Substitutions in a minibinder against a Parabacteroides DUF86 domain-containing protein

The binder covers a largely helical surface of a DUF86 domain-containing protein from Parabacteroides, where nonpolar side chains lie among arginines and a run of acidic residues. It is a 77-residue minibinder that meets this surface with its second and third helices. All structures and outcomes described here are computed predictions, and none comes from experiment.

Target sequence: MEYLLNQEILQILHRVQSTIETVLRRNKPIFSVNDYLLSESGMEKLDAACMLIQTIGENLKSIDNKTHGTLFSKYPQIPWRNIFRMRDYISHHYDGVDAEIVFDVIKDKLPPLLVTVSQIIKEIE

Starting binder: MSEAVLAAYEKAGERVLRELRRLVAEGGSPDDMFSLFLDALLELDRVVKDREIAKKYARLLHRTEKAEVAEFERRRQ

Folding the sequences together gives this model.
């Protein structure tokens, strides 16, 4: 039971890690909100980033539910509630989230999350 | 849009902005400031139904949060 739960959680964490890496890599050329807004290609990047950020939040919430909050409570350097609330906000805006908010999440919130997700993987593998 | 509907949206948005500013004045951390911003966004969605008005207030809230985070980080240096 604990072994099987850890394997399931590890699989989800690897998906989260990969998804964060994909968002950061794909959005590396985005230096301002206008890079999203001034072309169809930019708008497509914005939409994809928004969907992937929502997926990250969904997967992390699934882990939190499966562990009854006991795993993430060990890593208080990440404001897990903010991640879950951001996912809730995105789900209410099926037609897109404001580009300034998405830009802030990618530049300021995802890098420290990636560090901690990678740390968790290393500590439980 | 009628003036009465617009005034109602503005009143709801002003209440949310006041609560955000109160928490920020109480010395919240950058994570606390973002948390209040997200709570305010979700409340705006519940109260302000006009999407253009909601986007306007979301931008104002976001810029206020970013300004307070920048001030917090400046004080740490």
């Amino acid at each position: 039971m604990e072994y099987l739960l850890n394997q399931e959680i590890l699989q989800i964490l690897h998906r989260v890690q990969s998804t964060i890496e994909t968002v950061l890599r794909r959005n590396k050329p985005i230096f301002s909100v206008n890079d999203y807004l001034l072309s169809e290609s930019g708008m497509e990047k914005l939409d994809a980033a928004c969907m992937l950020i929502q997926t990250i939040g969904e997967n992390l919430k699934s882990i939190d539910n499966k562990t009854h909050g006991t795993l993430f409570s060990k890593y208080p350097q990440i404001p897990w509630r903010n991640i879950f609330r951001m996912r809730d906000y995105i789900s209410h805006h099926y037609d897109g989230v404001d580009a300034e908010i998405v830009f802030d999440v990618i530049k300021d919130k995802l890098p420290p999350l990636l560090v901690t997700v990678s740390q968790i993987i290393k500590e439980i593998e | 849009m009628s003036e009465a509907v617009l005034a109602a949206y503005e009143k709801a948005g002003e209440r949310v902005l006041r609560e955000l500013r109160r928490l920020v004045a109480e010395g919240g951390s950058p994570d606390d400031m973002f948390s209040l911003f997200l709570d305010a966004l979700l409340e705006l969605d519940r109260v302000v139904k006009d999407r253009e008005i909601a986007k306007k207030y979301a931008r104002l809230l976001h810029r206020t949060e970013k300004a307070e985070v920048a001030e917090f980080e400046r004080r740490r240096q």

Each round makes substitutions in the reference, the best binder so far, and is compared with it.

Round 1 applies S35Q/D45T to helix 2 of the starting binder. S35 hydrogen-bonds to target R81 and N82, while D45 touches and hydrogen-bonds to target H93. Should the binder carry both, its predicted affinity falls sharply. The variant cannot be placed reliably on the target, so its contacts are unknown, and neither substitution can be blamed alone. Both are dropped.

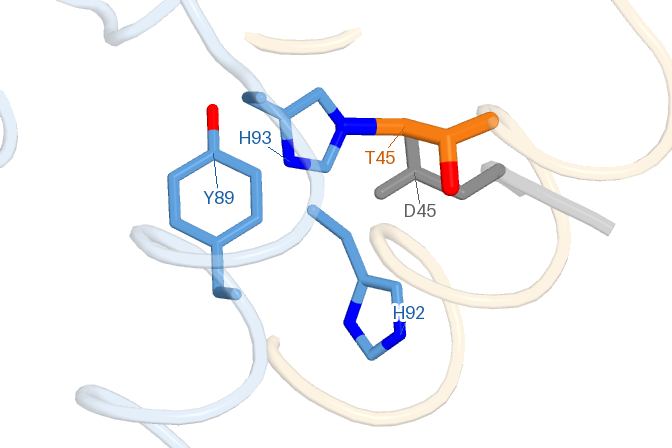
D45T beside target Y89, H92 and H93, with the old side chain gray, the new one orange and target residues blue. In every panel, a dashed line is a polar contact in that particular model; the discussion ignores those that don't recur across predictions.

Round 2 introduces F34W/K55R. F34, in helix 2, rests against target N82 and K109, whereas K55, in helix 3, has no lasting contact. Carrying this pair, the binder is predicted to bind far better than the reference. W34 additionally reaches target P79, I83 and M86, and R55 grazes target G96 and D98. The larger indole plausibly covers more nonpolar surface, although this round cannot apportion the credit. The variant becomes the reference.

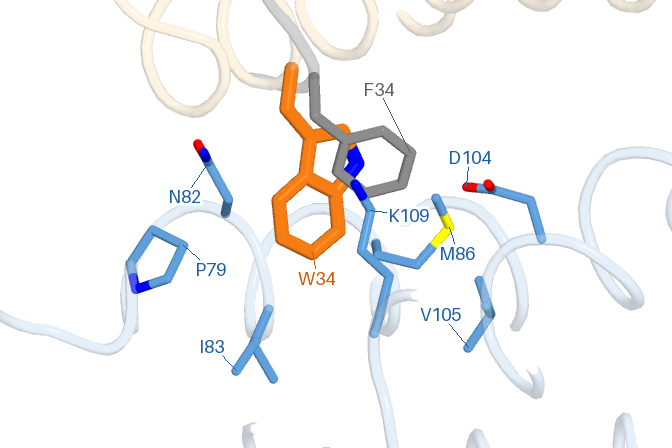
F34W among target P79, N82, I83, M86 and K109.

Round 3 tests W34F/A67E, changing the tryptophan that spans target P79, N82, I83, M86 and K109, and an alanine with no stable target contact. W34F/A67E in the binder is expected to lower affinity greatly. F34 retains only N82 and K109, and E67 finds no partner. The smaller ring is a likely cause, though added negative charge may also disfavor this partly acidic site. Neither is kept.

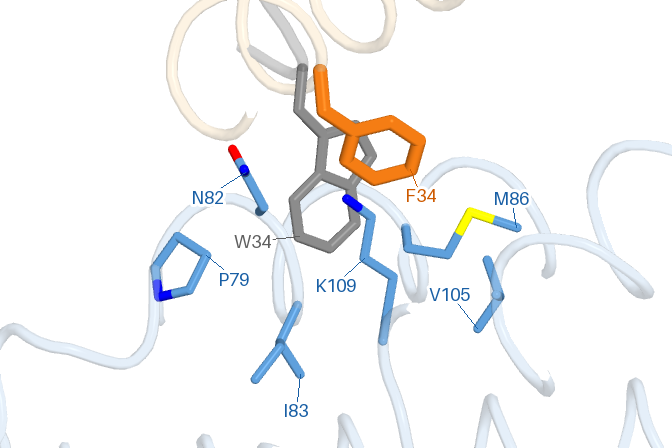
W34F with target P79, N82, I83, M86 and K109.

Round 4 makes H62Y in helix 3, where the histidine lies against target E100, I101 and D104. Owing to H62Y, the modelled complex weakens markedly. Tyrosine touches the same residues, but binder W34 loses target P79 and M86. The bulkier ring may shift the binder enough to unseat the tryptophan. H62 stays.

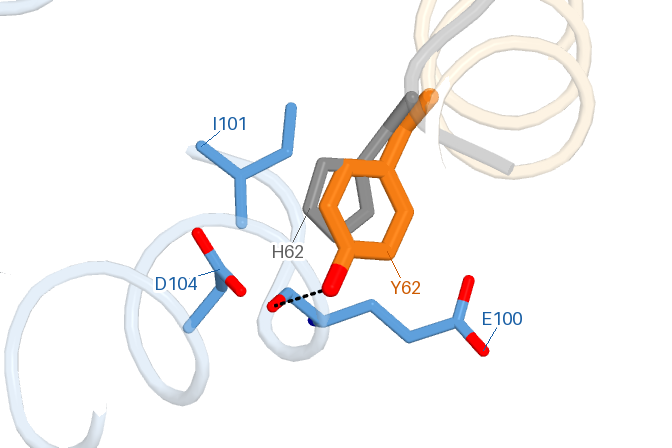
H62Y beside target E100, I101 and D104.

Round 5 examines R51P, replacing a helix 3 arginine that leans on target D95 and forms a salt bridge with it. What R51P does is reduce predicted binding. Proline makes no lasting target contact. The lost charge pair may contribute, as may the constraint proline places on the backbone, and R51 is retained.

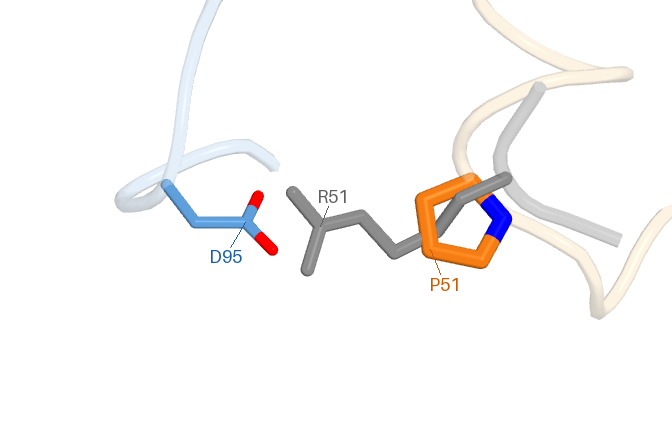
R51P near target D95.

Round 6 tries W34V alone, at the tryptophan covering the target patch around I83 and M86. The W34V substitution greatly reduces computed affinity and is discarded. Valine reaches only target N82. This isolates position 34 and, together with the phenylalanine variants, suggests that the patch needs a broad side chain as well as a nonpolar one.

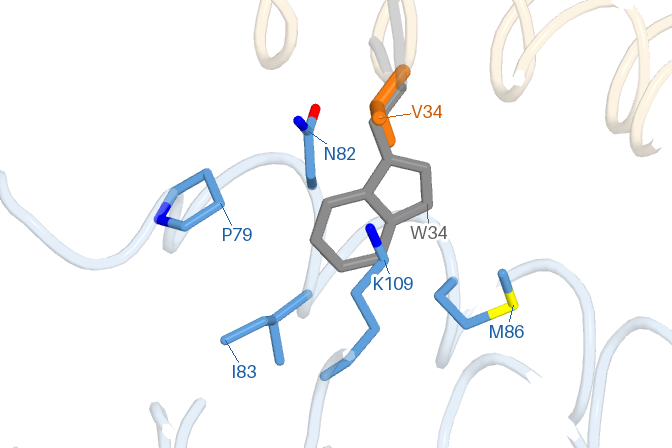
W34V with target P79, N82, I83, M86 and K109.

Round 7 combines S35Y/R51I. In the reference, S35 hydrogen-bonds to target R85 and R51 pairs with target D95. Should the binder carry these substitutions, its affinity is predicted to fall steeply. No dependable bound arrangement emerges, and the reference stands. Both variants that enlarge S35 behave this way, hinting at limited room, but each includes another substitution.

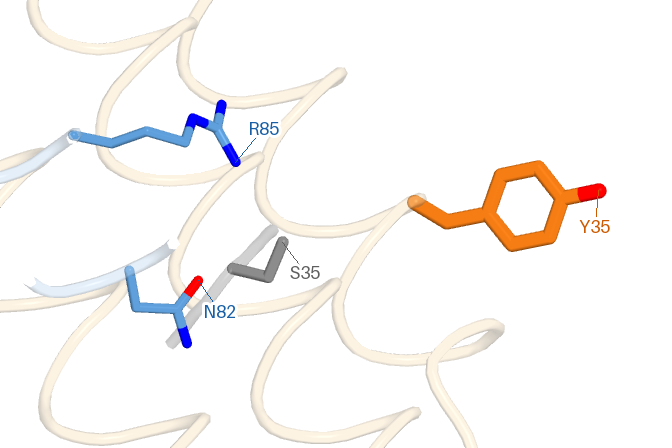
S35Y near target N82 and R85, with the variant laid onto the earlier design's pose.

Round 8 joins W34F/H62Y, altering the residues facing the target's M86 patch and its E100, I101 and D104, respectively. Carrying both, the binder is expected to bind far worse than the reference. F34 touches only target N82, while Y62 keeps the histidine's neighbors and adds a hydrogen bond to target D104. That bond apparently cannot offset the reduced packing, and the pair is set aside.

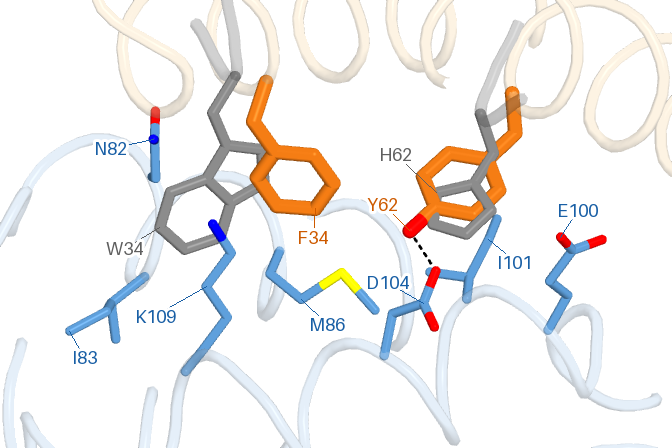
W34F/H62Y with target N82, I83, M86, E100, I101, D104 and K109.

Round 9 places G27A in the loop before helix 2, where glycine has no persistent target contact. G27A in the binder is expected to raise affinity. Alanine does not engage the target either, and binder R51 loses its salt bridge to target D95, so the contacts do not explain the gain. Alanine may stiffen the loop. This variant becomes the reference.

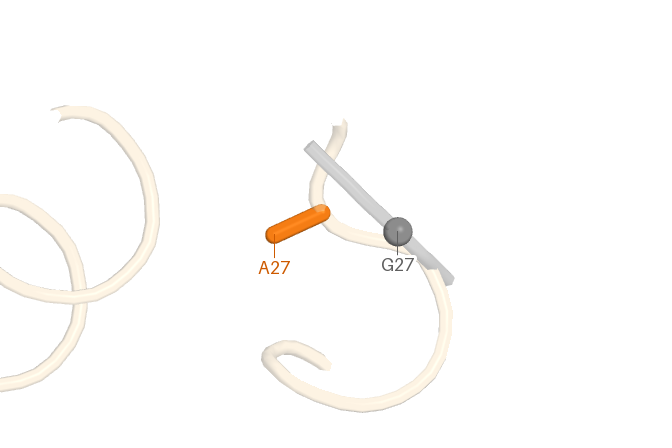
G27A, with no target residue close enough to be drawn.

Round 10 makes R59M/K66R in helix 3. R59 lies against target D98 and E100, forming a salt bridge with D98, and K66 touches target D104. Owing to this pair, the complex is predicted to weaken. M59 only brushes the arginine's partners, while R66 forms salt bridges with target D104 and D108. Losing the charge at 59 may outweigh those additions, though the effects are not separated. Neither is adopted.

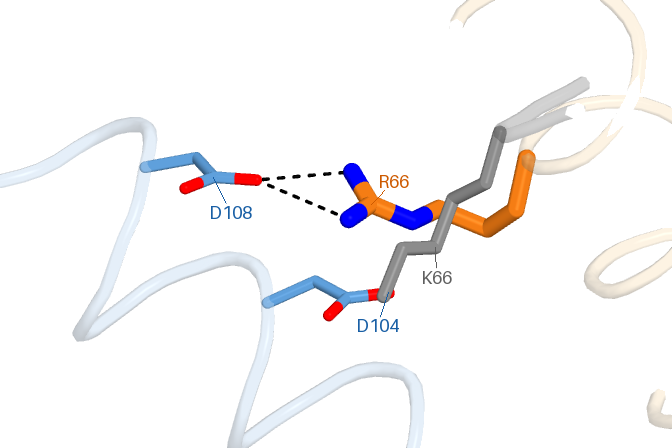
K66R beside target D104 and D108.

Round 11 tests F37L/R63Q. F37 contacts target I101, and R63 forms a salt bridge with target E100. What the pair does is cut predicted binding substantially. Neither new residue holds a target contact, and binder R59 also disengages from target D98 and E100. Shorter nonpolar reach, lost charge or both could be responsible. The reference is unchanged.

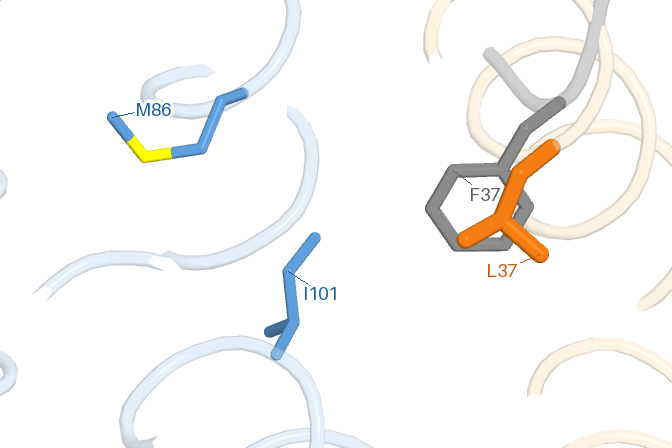
F37L near target M86 and I101.

Round 12 introduces D45A at the aspartate that hydrogen-bonds to target H93. The D45A substitution reduces modelled affinity. Alanine still touches H93, but its methyl group cannot hydrogen-bond, suggesting that this histidine prefers a polar partner. D45 remains.

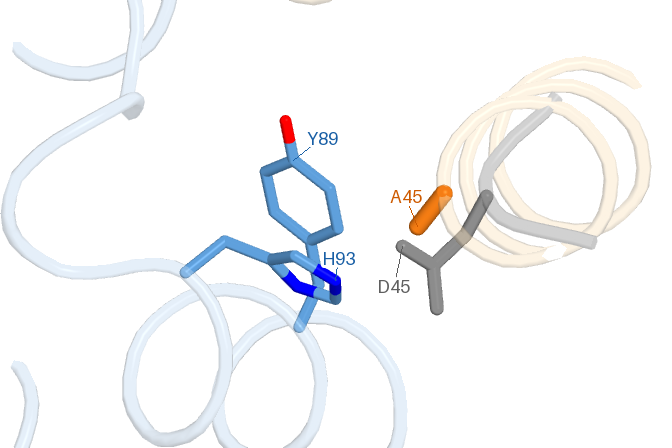
D45A beside target Y89 and H93.

Round 13 makes D39E, lengthening the acidic side chain paired with target R85. Should the binder carry D39E, its affinity is expected to fall. Glutamate preserves the salt bridge and also lies against R85, so the contacts offer no clear explanation. Ordering a more flexible side chain may carry a cost. D39 is kept.

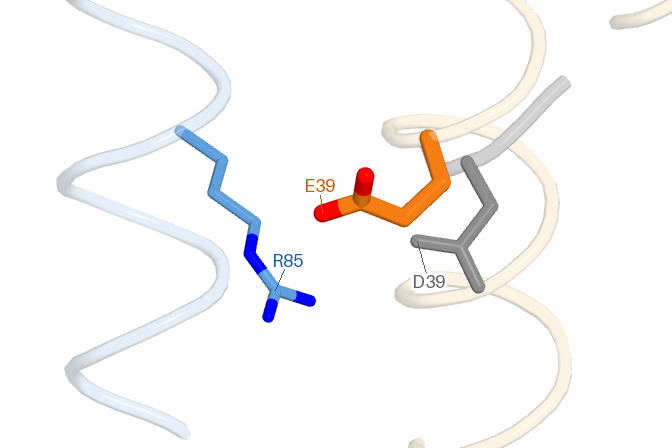
D39E next to target R85.

Round 14 examines L42F in helix 2. L42 has no stable target contact in the reference, although it touches target R85, D88 and Y89 in the starting binder. Carrying L42F, the binder is predicted to bind better than the reference. F42 settles against those same residues, probably because its ring fills a space that leucine reaches only marginally. The variant becomes the reference.

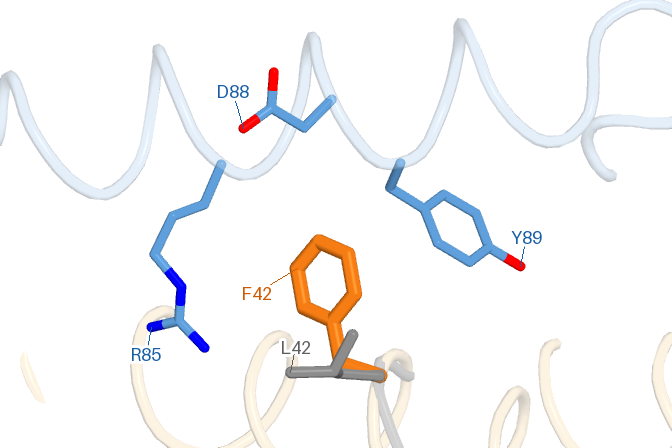
L42F among target R85, D88 and Y89.

Round 15 tries L41Y at the neighboring leucine, which rests on target Y89. L41Y in the binder is expected to lower affinity sharply. Tyrosine keeps Y89 and adds target I101, so lost contacts do not account for the result. Its ring may crowd the site, or its hydroxyl may be buried without a partner. L41 stays.

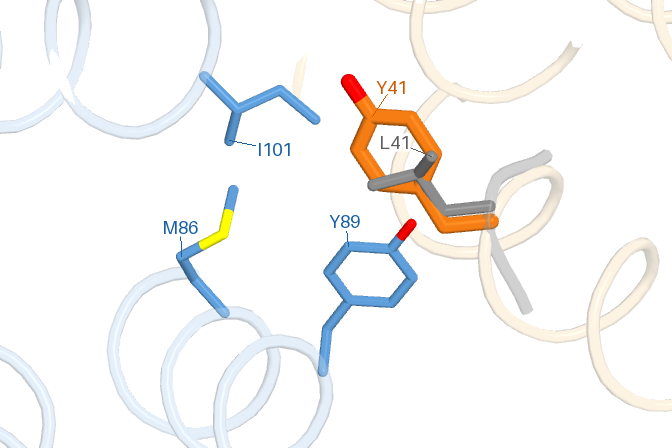
L41Y with target M86, Y89 and I101.

Round 16 makes D31N, where the aspartate touches target P79 and shares a backbone hydrogen bond with target N82. With D31N, the modelled complex stays about as strong as before. Asparagine preserves both interactions, suggesting that the charge matters little here. The reference keeps D31.

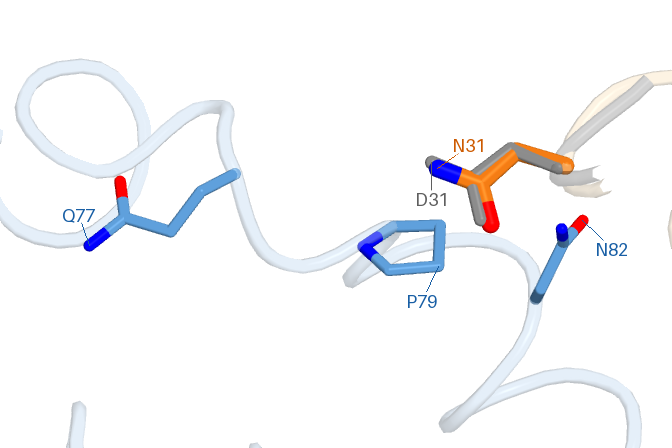
D31N near target Q77, P79 and N82.

The best design overall is the round 14 variant, which carries G27A/F34W/L42F/K55R. It is predicted to bind far better than the starting binder, and its interface is modelled with confidence.

Final binder: MSEAVLAAYEKAGERVLRELRRLVAEAGSPDDMWSLFLDALFELDRVVKDREIARKYARLLHRTEKAEVAEFERRRQ

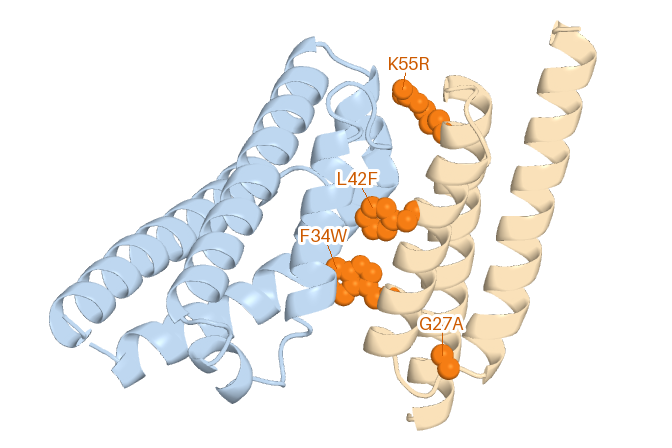
The final complex, with the target pale blue, the binder pale orange and side chains that differ from the start as orange spheres.

Against this target, the predictions favor a closely fitted nonpolar face on binder helix 2. Tryptophan at 34 covers target P79, N82, I83, M86 and K109, and phenylalanine at 42 covers target R85, D88 and Y89. Between them, binder F37 meets target I101, the untested L38 meets target N82, R85 and M86, and L41 meets target Y89. Short polar side chains complete this face, with binder S35 and D39 engaging target R85 and binder D45 engaging target H93.

On helix 3, the favored design keeps H62 against target E100, I101 and D104, and offers positive charges from R59, R63 and K66 to target D98, E100, D104 and D108, although these charges are tested only in paired substitutions. Alanine is preferred to glycine at binder loop position 27, and position 31 accepts aspartate or asparagine. The predictions disfavor a smaller residue at 34, tyrosine at 41 or 62, glutamate at 39, alanine at 45 and proline at 51. Less certainly, they argue against enlarging S35, shrinking F37 or removing the charge at 59 or 63.